Researcher: The binder covers a surface made of one face of a helix, neighbouring strands and a long loop. This surface belongs to the DUF6894 domain-containing protein from Rubellimicrobium rubrum, and the binder is a nanobody, numbered sequentially rather than by an antibody scheme.

Target: MPRYFFNIEDDRHLSDQVGVVLPDLEAARVTAVATSGAIIKDHAKRFWPDPNWKMRVTDEQGSIVCDLSFTGTVGAS

Starting binder: EVQLVESGGGLVQAGESLRLSCAASGSISIGFTEGWYRQPPGKQREGVAAINIFGGTKYAESVKGRFAISKANAKNTVYLQMNSLRPEDTAVYYCKVDTWSGDYWGQGTQVTVSS

The two are predicted to dock like this:
Amino acid sequence: MPRYFFNIEDDRHLSDQVGVVLPDLEAARVTAVATSGAIIKDHAKRFWPDPNWKMRVTDEQGSIVCDLSFTGTVGAS
Amino acid sequence: EVQLVESGGGLVQAGESLRLSCAASGSISIGFTEGWYRQPPGKQREGVAAINIFGGTKYAESVKGRFAISKANAKNTVYLQMNSLRPEDTAVYYCKVDTWSGDYWGQGTQVTVSS
């Protein structure tokens, strides 16, 4: 089964040097969505000062499996 | 406010086992990657084992098959089971937790393996 790497590409640039073995591309994409949601929830207060969340999933060859973006804007006041 | 506390180090004979623990106290961000590093006497610190938020694991070639990393999420604790220890495993062992908000290191625990 292939290994996929889940990189956080906000200003923190947290690179996944470990990866995880998953059955296929679909499993990797589902995992990316689920994990992004968990991290955003855990850091809800951090989100608004920098309202941008990006994750890039790659395979072992470095090919992009998916890119996720989550952004917010505040109203003008 | 985050404190990483390592435990389980000590003096053992070659062939014996040890289990290291790294407990995070306080409110810690979700650990994206958690791992163990070691610094042998007179050498640079090197990676030993890592586990990510998905349960994926990675090991240095010198410890594959002998060491096992695991974590107990309910306890915010990372473990390193070290079996079939060799004198070459003698080092100060450090845990590290990488989070979205920063990286954290433990203070180190000495492991000494006598022949």
């Amino acid at each position: 089964m292939p290994r996929y790497f889940f990189n956080i590409e906000d200003d923190r640039h947290l690179s996944d040097q470990v990866g995880v073995v998953l059955p296929d591309l679909e499993a990797a994409r589902v995992t990316a969505v689920a994990t992004s949601g968990a991290i955003i929830k855990d850091h809800a207060k951090r989100f608004w000062p920098d309202p941008n969340w990006k994750m890039r999933v790659t395979d072992e060859q470095g090919s992009i499996v998916c890119d996720l973006s989550f952004t917010g804007t505040v109203g003008a006041s | 406010e985050v404190q990483l506390v390592e435990s389980g180090g000590g003096l053992v004979q070659a062939g014996e086992s040890l289990r290291l623990s790294c407990a995070a106290s306080g409110s810690i961000s979700i650990g994206f990657t958690e791992g163990w590093y070691r610094q042998p006497p007179g050498k640079q610190r090197e990676g030993v084992a890592a586990i990510n938020i998905f349960g994926g694991t990675k090991y240095a070639e010198s410890v594959k098959g002998r060491f096992a990393i695991s974590k107990a999420n309910a306890k915010n604790t990372v473990y390193l089971q070290m079996n079939s220890l060799r004198p070459e495993d003698t080092a100060v062992y450090y845990c590290k937790v990488d989070t979205w908000s920063g990286d954290y290191w433990g203070q180190g625990t000495q492991v000494t393996v006598s022949s």

Modeller: Every structure and effect here is a computer prediction, with no lab measurement behind it. The best design so far serves as the template for each substitution.

Researcher: In the binder's CDR2, K58 hydrogen-bonds to the backbone of target Q17 and rests against V18. What does K58R do?

Modeller: Predicted affinity is about the same, so the template stays. Arginine keeps the backbone bond without the V18 contact, suggesting that either long, basic side chain serves.

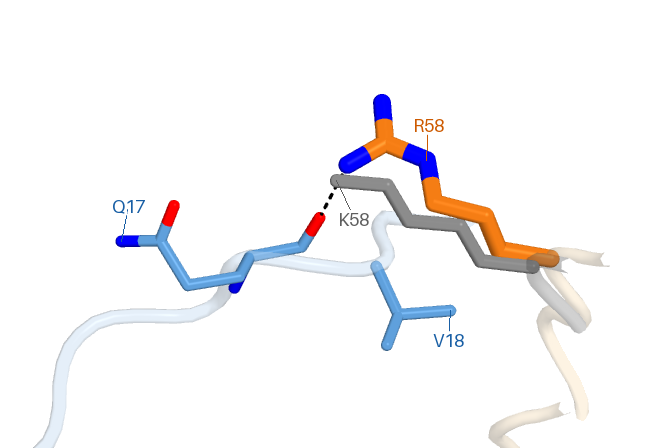
K58R beside target Q17 and V18, with the old side chain gray, the new one orange and target residues blue. Dashes in these pictures mark polar contacts in a single prediction; the description keeps to bonds found in a majority of the models.

Researcher: F32 in CDR1 lies against target I8, L14 and D16. How does F32L fare?

Modeller: It is expected to reduce affinity. No reliable bound arrangement emerges, so it is only an inference that leucine fills the space less well than the ring.

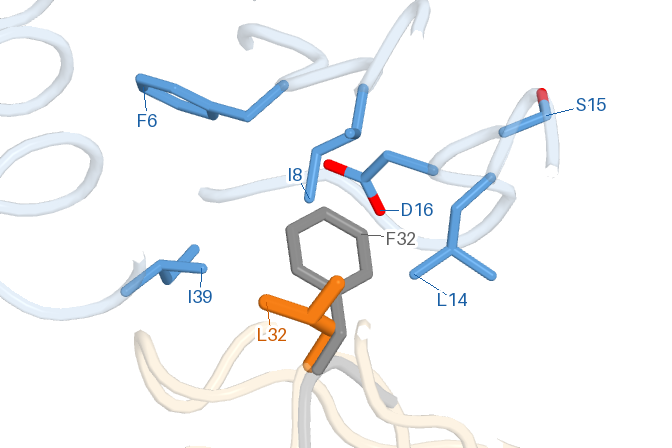
F32L with target F6, I8, L14, D16 and I39.

Researcher: G56 in CDR2 grazes target V18, G19 and V20, while D103 in CDR3 forms a salt bridge with target R12. What about G56L/D103E?

Modeller: The pair is expected to reduce affinity. The binder's placement is too uncertain to read contacts from, and neither substitution can be blamed alone.

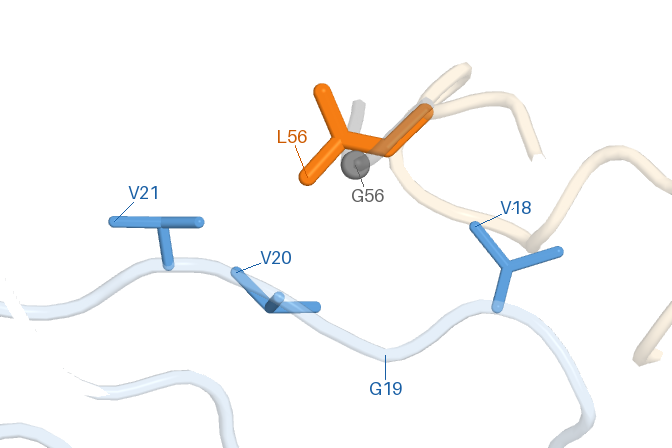
G56L near target V18, G19, V20 and V21.

Researcher: And G56S alone, at that glycine skimming the target loop?

Modeller: This is expected to enhance affinity, and it becomes the template. Serine hydrogen-bonds to the backbone of target G19, probably securing the loop with little added bulk. Elsewhere, binder I30 gains a backbone hydrogen bond to target H43, and binder F32 and W100 reach target I39 and I40, respectively.

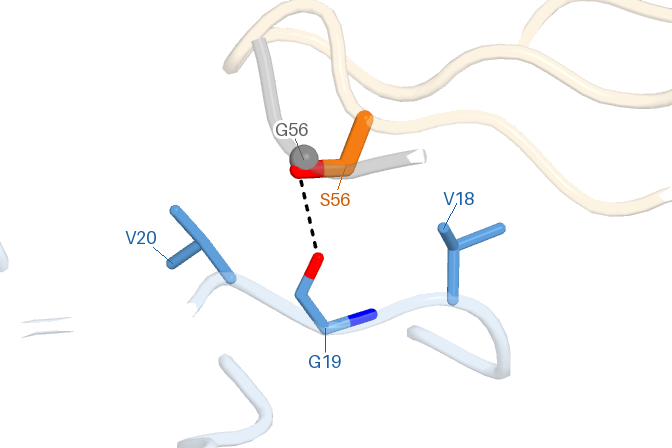
G56S beside target V18, G19 and V20.

Researcher: In CDR1, S29 hydrogen-bonds to the backbone of target D42 and touches H43, while binder G31 has no lasting contact. What follows from S29H/G31P?

Modeller: Together they are expected to enhance affinity, and both carry forward. Histidine keeps serine's contacts and adds packing and another hydrogen bond with target D42, though binder I30 loses its bond to target H43. Proline finds no stable partner but may stiffen CDR1. This design cannot separate their contributions.

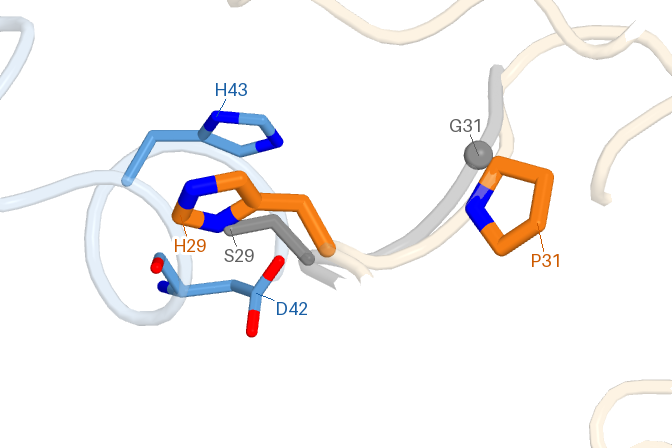
S29H/G31P with target D42 and H43.

Researcher: F54 in CDR2 sits against target F6, V20, T31 and T35. What happens with F54L?

Modeller: The substitution is expected to reduce affinity. Leucine misses target T35, and binder N52 loses a hydrogen bond to target D16, although binder S56 reaches target V20. In this template, the smaller side chain seems to underfill the patch.

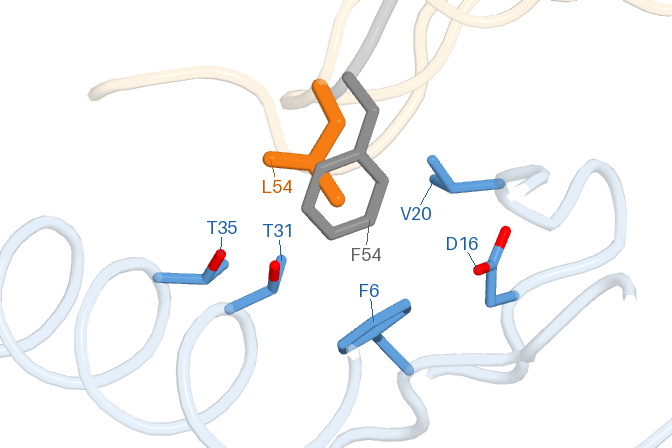
F54L among target F6, D16, V20, T31 and T35.

Researcher: T33 in CDR1 makes no persistent contact with the target. What does T33I bring?

Modeller: It is expected to enhance affinity and joins the template. Isoleucine only brushes target S15, D16 and Q17, but binder F32 now meets target F6. The benefit may be indirect, through the positioning of that neighbouring ring.

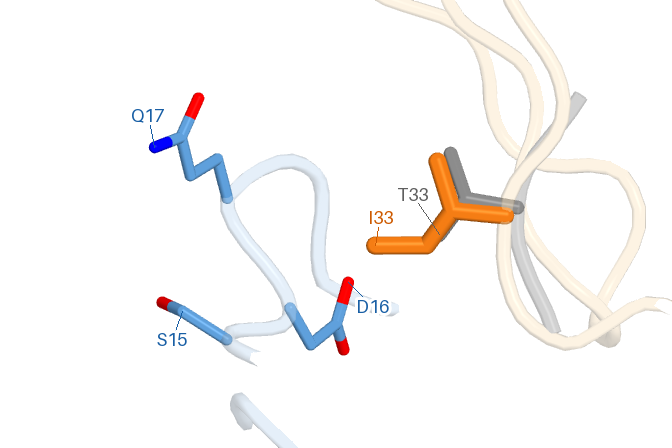
T33I near target S15, D16 and Q17.

Researcher: Binder F32 now touches target F6, I8, L14, D16 and I39. How about F32W?

Modeller: That is expected to reduce affinity sharply. Tryptophan trades target D16 and I39 for T35 and M55, while binder D98 and W100 lose target L14 and I40, respectively. The larger ring probably sits differently and disturbs CDR3.

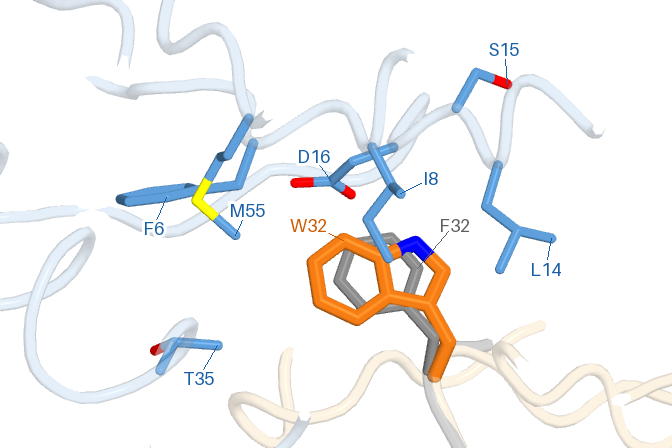
F32W among target F6, I8, L14, T35 and M55.

Researcher: D98 in CDR3 leans on target L14. Does reversing its charge with D98R matter?

Modeller: Affinity is expected to stay roughly level, and the template keeps aspartate. Arginine still touches target L14 but brings its positive charge near target R12. Perhaps the contact depends little on charge.

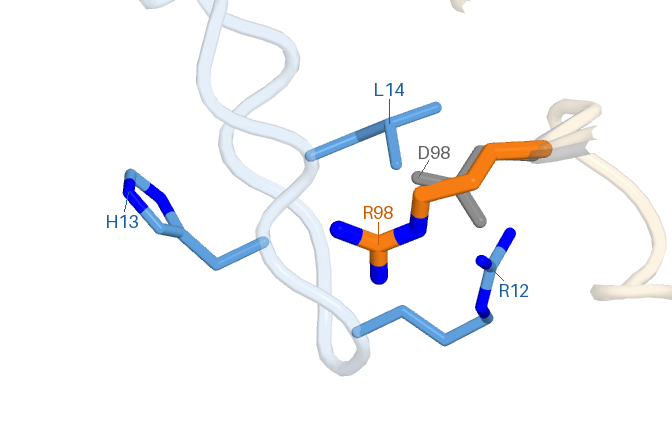
D98R beside target R12, H13 and L14.

Researcher: N52 in CDR2 hydrogen-bonds to target D16 and the G19 backbone, and touches V18. What is the forecast for N52F?

Modeller: It is expected to reduce affinity greatly. Phenylalanine lies against target D16, Q17 and V18 but makes neither hydrogen bond, and nearby packing rearranges. Covering polar groups without replacing their partner is the likely cost.

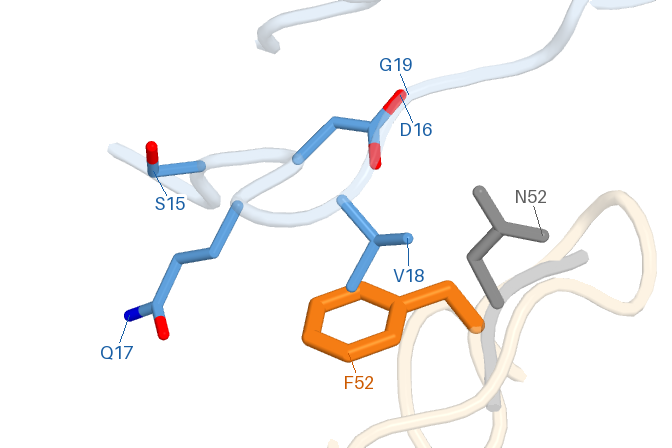
N52F along target S15, D16, Q17, V18 and G19.

Researcher: Also in CDR2, I53 contacts T35 and I39 on the target helix, and binder T57 skims target V18. What of I53F/T57Y?

Modeller: This design is expected to reduce affinity. Phenylalanine retains target T35 but loses I39, while tyrosine still hardly reaches V18. The lost helix contact may matter, though neither substitution is isolated.

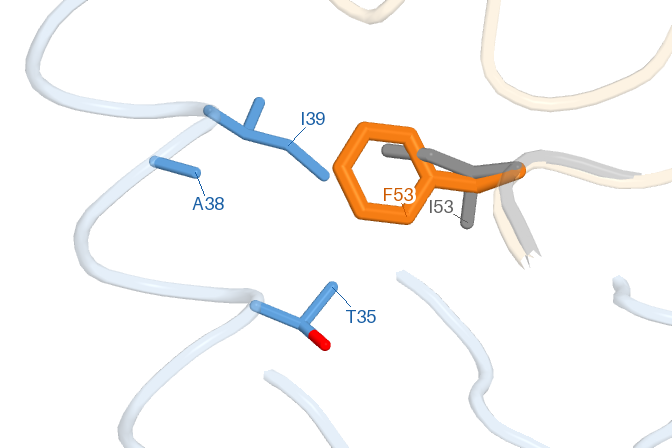
I53F with target T35, A38 and I39.

Researcher: In this template, binder K58 simply rests on target V18. What does K58V do?

Modeller: Valine is expected to reduce affinity. It still touches target V18, and binder W100 even gains a backbone hydrogen bond to target R46, so the contacts do not explain the result. Since arginine is tolerated, length or positive charge may count.

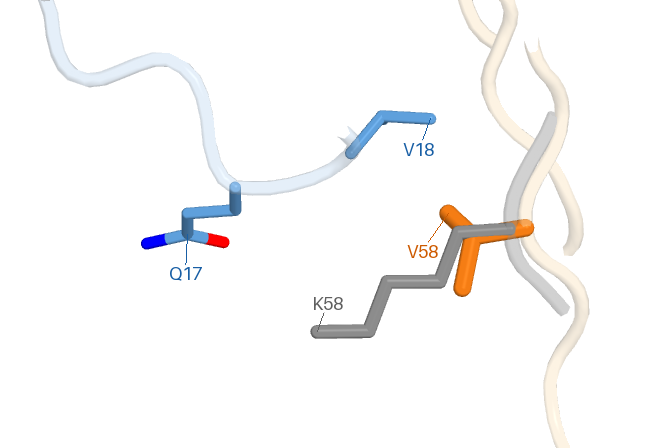
K58V beside target Q17 and V18.

Researcher: Binder S56 hydrogen-bonds to the backbone of target G19. How does S56M compare?

Modeller: It is expected to reduce affinity. Methionine lies against target G19 and V20 without that bond, suggesting that this spot prefers a small hydrogen-bonding group to hydrophobic bulk.

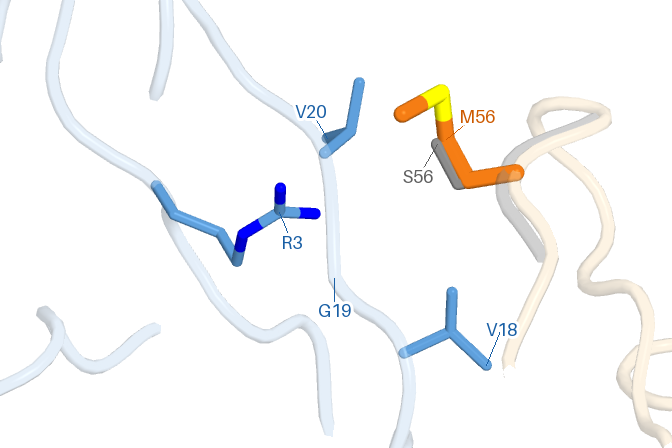
S56M near target R3, V18, G19 and V20.

Researcher: Binder F32 contacts target F6, I8, L14, D16 and I39, and binder I33 grazes target S15 through Q17. What about F32Y/I33K?

Modeller: The combination is expected to reduce affinity severely, and it yields no trustworthy complex. A hydroxyl in a mostly hydrophobic patch or a new charge beside it could be responsible, but both ideas are conjecture.

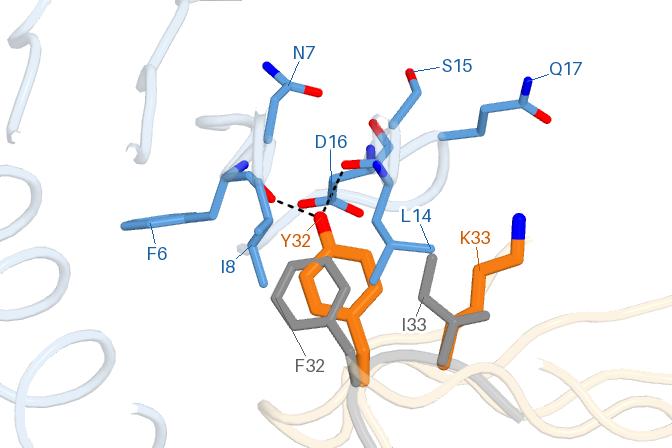
F32Y/I33K with target F6, I8, L14, S15, D16 and Q17.

Researcher: And F32V, replacing the same ring on the same patch?

Modeller: This is expected to reduce affinity. Valine reaches only target I8 and L14. Taken with leucine and tryptophan, it suggests that phenylalanine best matches the available space.

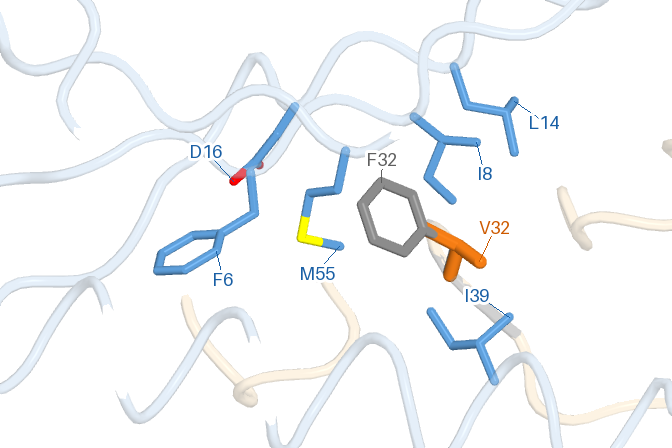
F32V among target F6, I8, L14, D16 and I39.

Researcher: Binder H29 hydrogen-bonds to the side chain and backbone of target D42 and touches H43. What happens on reverting it with H29S?

Modeller: The reversion is expected to reduce affinity. Serine bonds to target R46 instead, and binder W100 loses contact with target I40 and R46. Because binder P31 stays, this supports a contribution from histidine itself, probably through target D42.

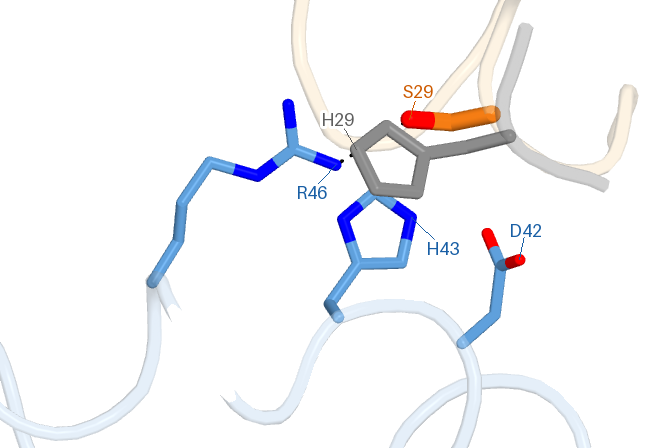
H29S beside target D42, H43 and R46.

Researcher: Binder I53 touches target T35 and I39, and binder F54 covers target F6, V20, T31 and T35. How does I53W/F54L fare?

Modeller: The pair is expected to enhance affinity and becomes the template. Tryptophan spans target F6, D16 and I39 and hydrogen-bonds to T35, while leucine keeps F6 and V20. CDR1 adjusts too: P31 gains target I8 and I39, while binder H29 and F32 give up some contacts. Since F54L alone is unfavourable in an earlier template, tryptophan plausibly fills space that leucine vacates.

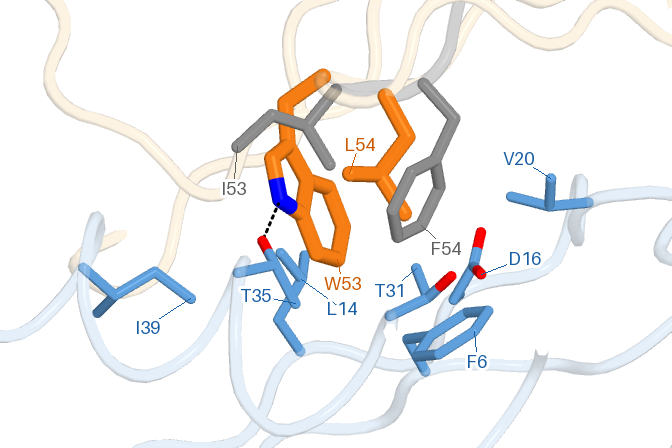
I53W/F54L among target F6, D16, V20, T31, T35 and I39.

Researcher: Binder P31 now nestles against target I8, L14 and I39, and binder T57 brushes target R3 and V18. What does P31W/T57V do?

Modeller: It is expected to reduce affinity by a wide margin. The new tryptophan meets target A38 and I39 but not I8 or L14, and binder W53 loses its bond to target T35. Valine's contacts remain marginal. That hints at disruption from position 31, without isolating it.

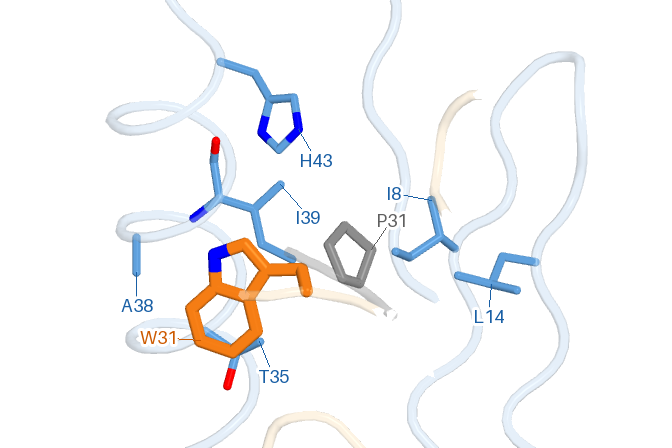
P31W with target I8, L14, T35, A38 and I39.

Researcher: Which design comes out best overall?

Modeller: The one carrying S29H/G31P/T33I/I53W/F54L/G56S. These substitutions together are expected to enhance affinity greatly over the start, and the interface is predicted with confidence.

Final binder: EVQLVESGGGLVQAGESLRLSCAASGSIHIPFIEGWYRQPPGKQREGVAAINWLGSTKYAESVKGRFAISKANAKNTVYLQMNSLRPEDTAVYYCKVDTWSGDYWGQGTQVTVSS

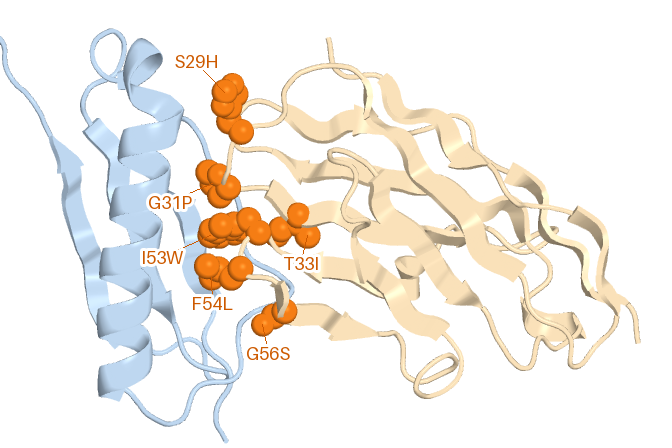
The whole final complex, with the target pale blue, the binder pale orange and side chains that differ from the start as orange spheres.

Researcher: What does this target want from a binder?

Modeller: Along the target loop, the predictions favour compact hydrogen-bonding side chains: binder N52 for target D16 and the G19 backbone, and binder S56 for that same backbone. A long, basic residue suits binder position 58, beside target Q17 and V18.

Across the helix and strands, they favour fitted hydrophobic packing. Binder W53 and L54 work as a pair around target F6, and binder P31 meets target I8 and I39. Binder H29 and I30 engage target D42, while binder W100, never varied, spans loop, strands and helix. Isoleucine is preferred to threonine at binder position 33. Phenylalanine is the best residue tried at 32, although it is not among the final design's main contacts.

The predictions argue against resizing that ring, putting hydrophobic bulk at 52 or 56, or shortening 29 or 58. They also favour judging neighbours together, since leucine at 54 is unfavourable alone yet belongs to the best design beside tryptophan at 53.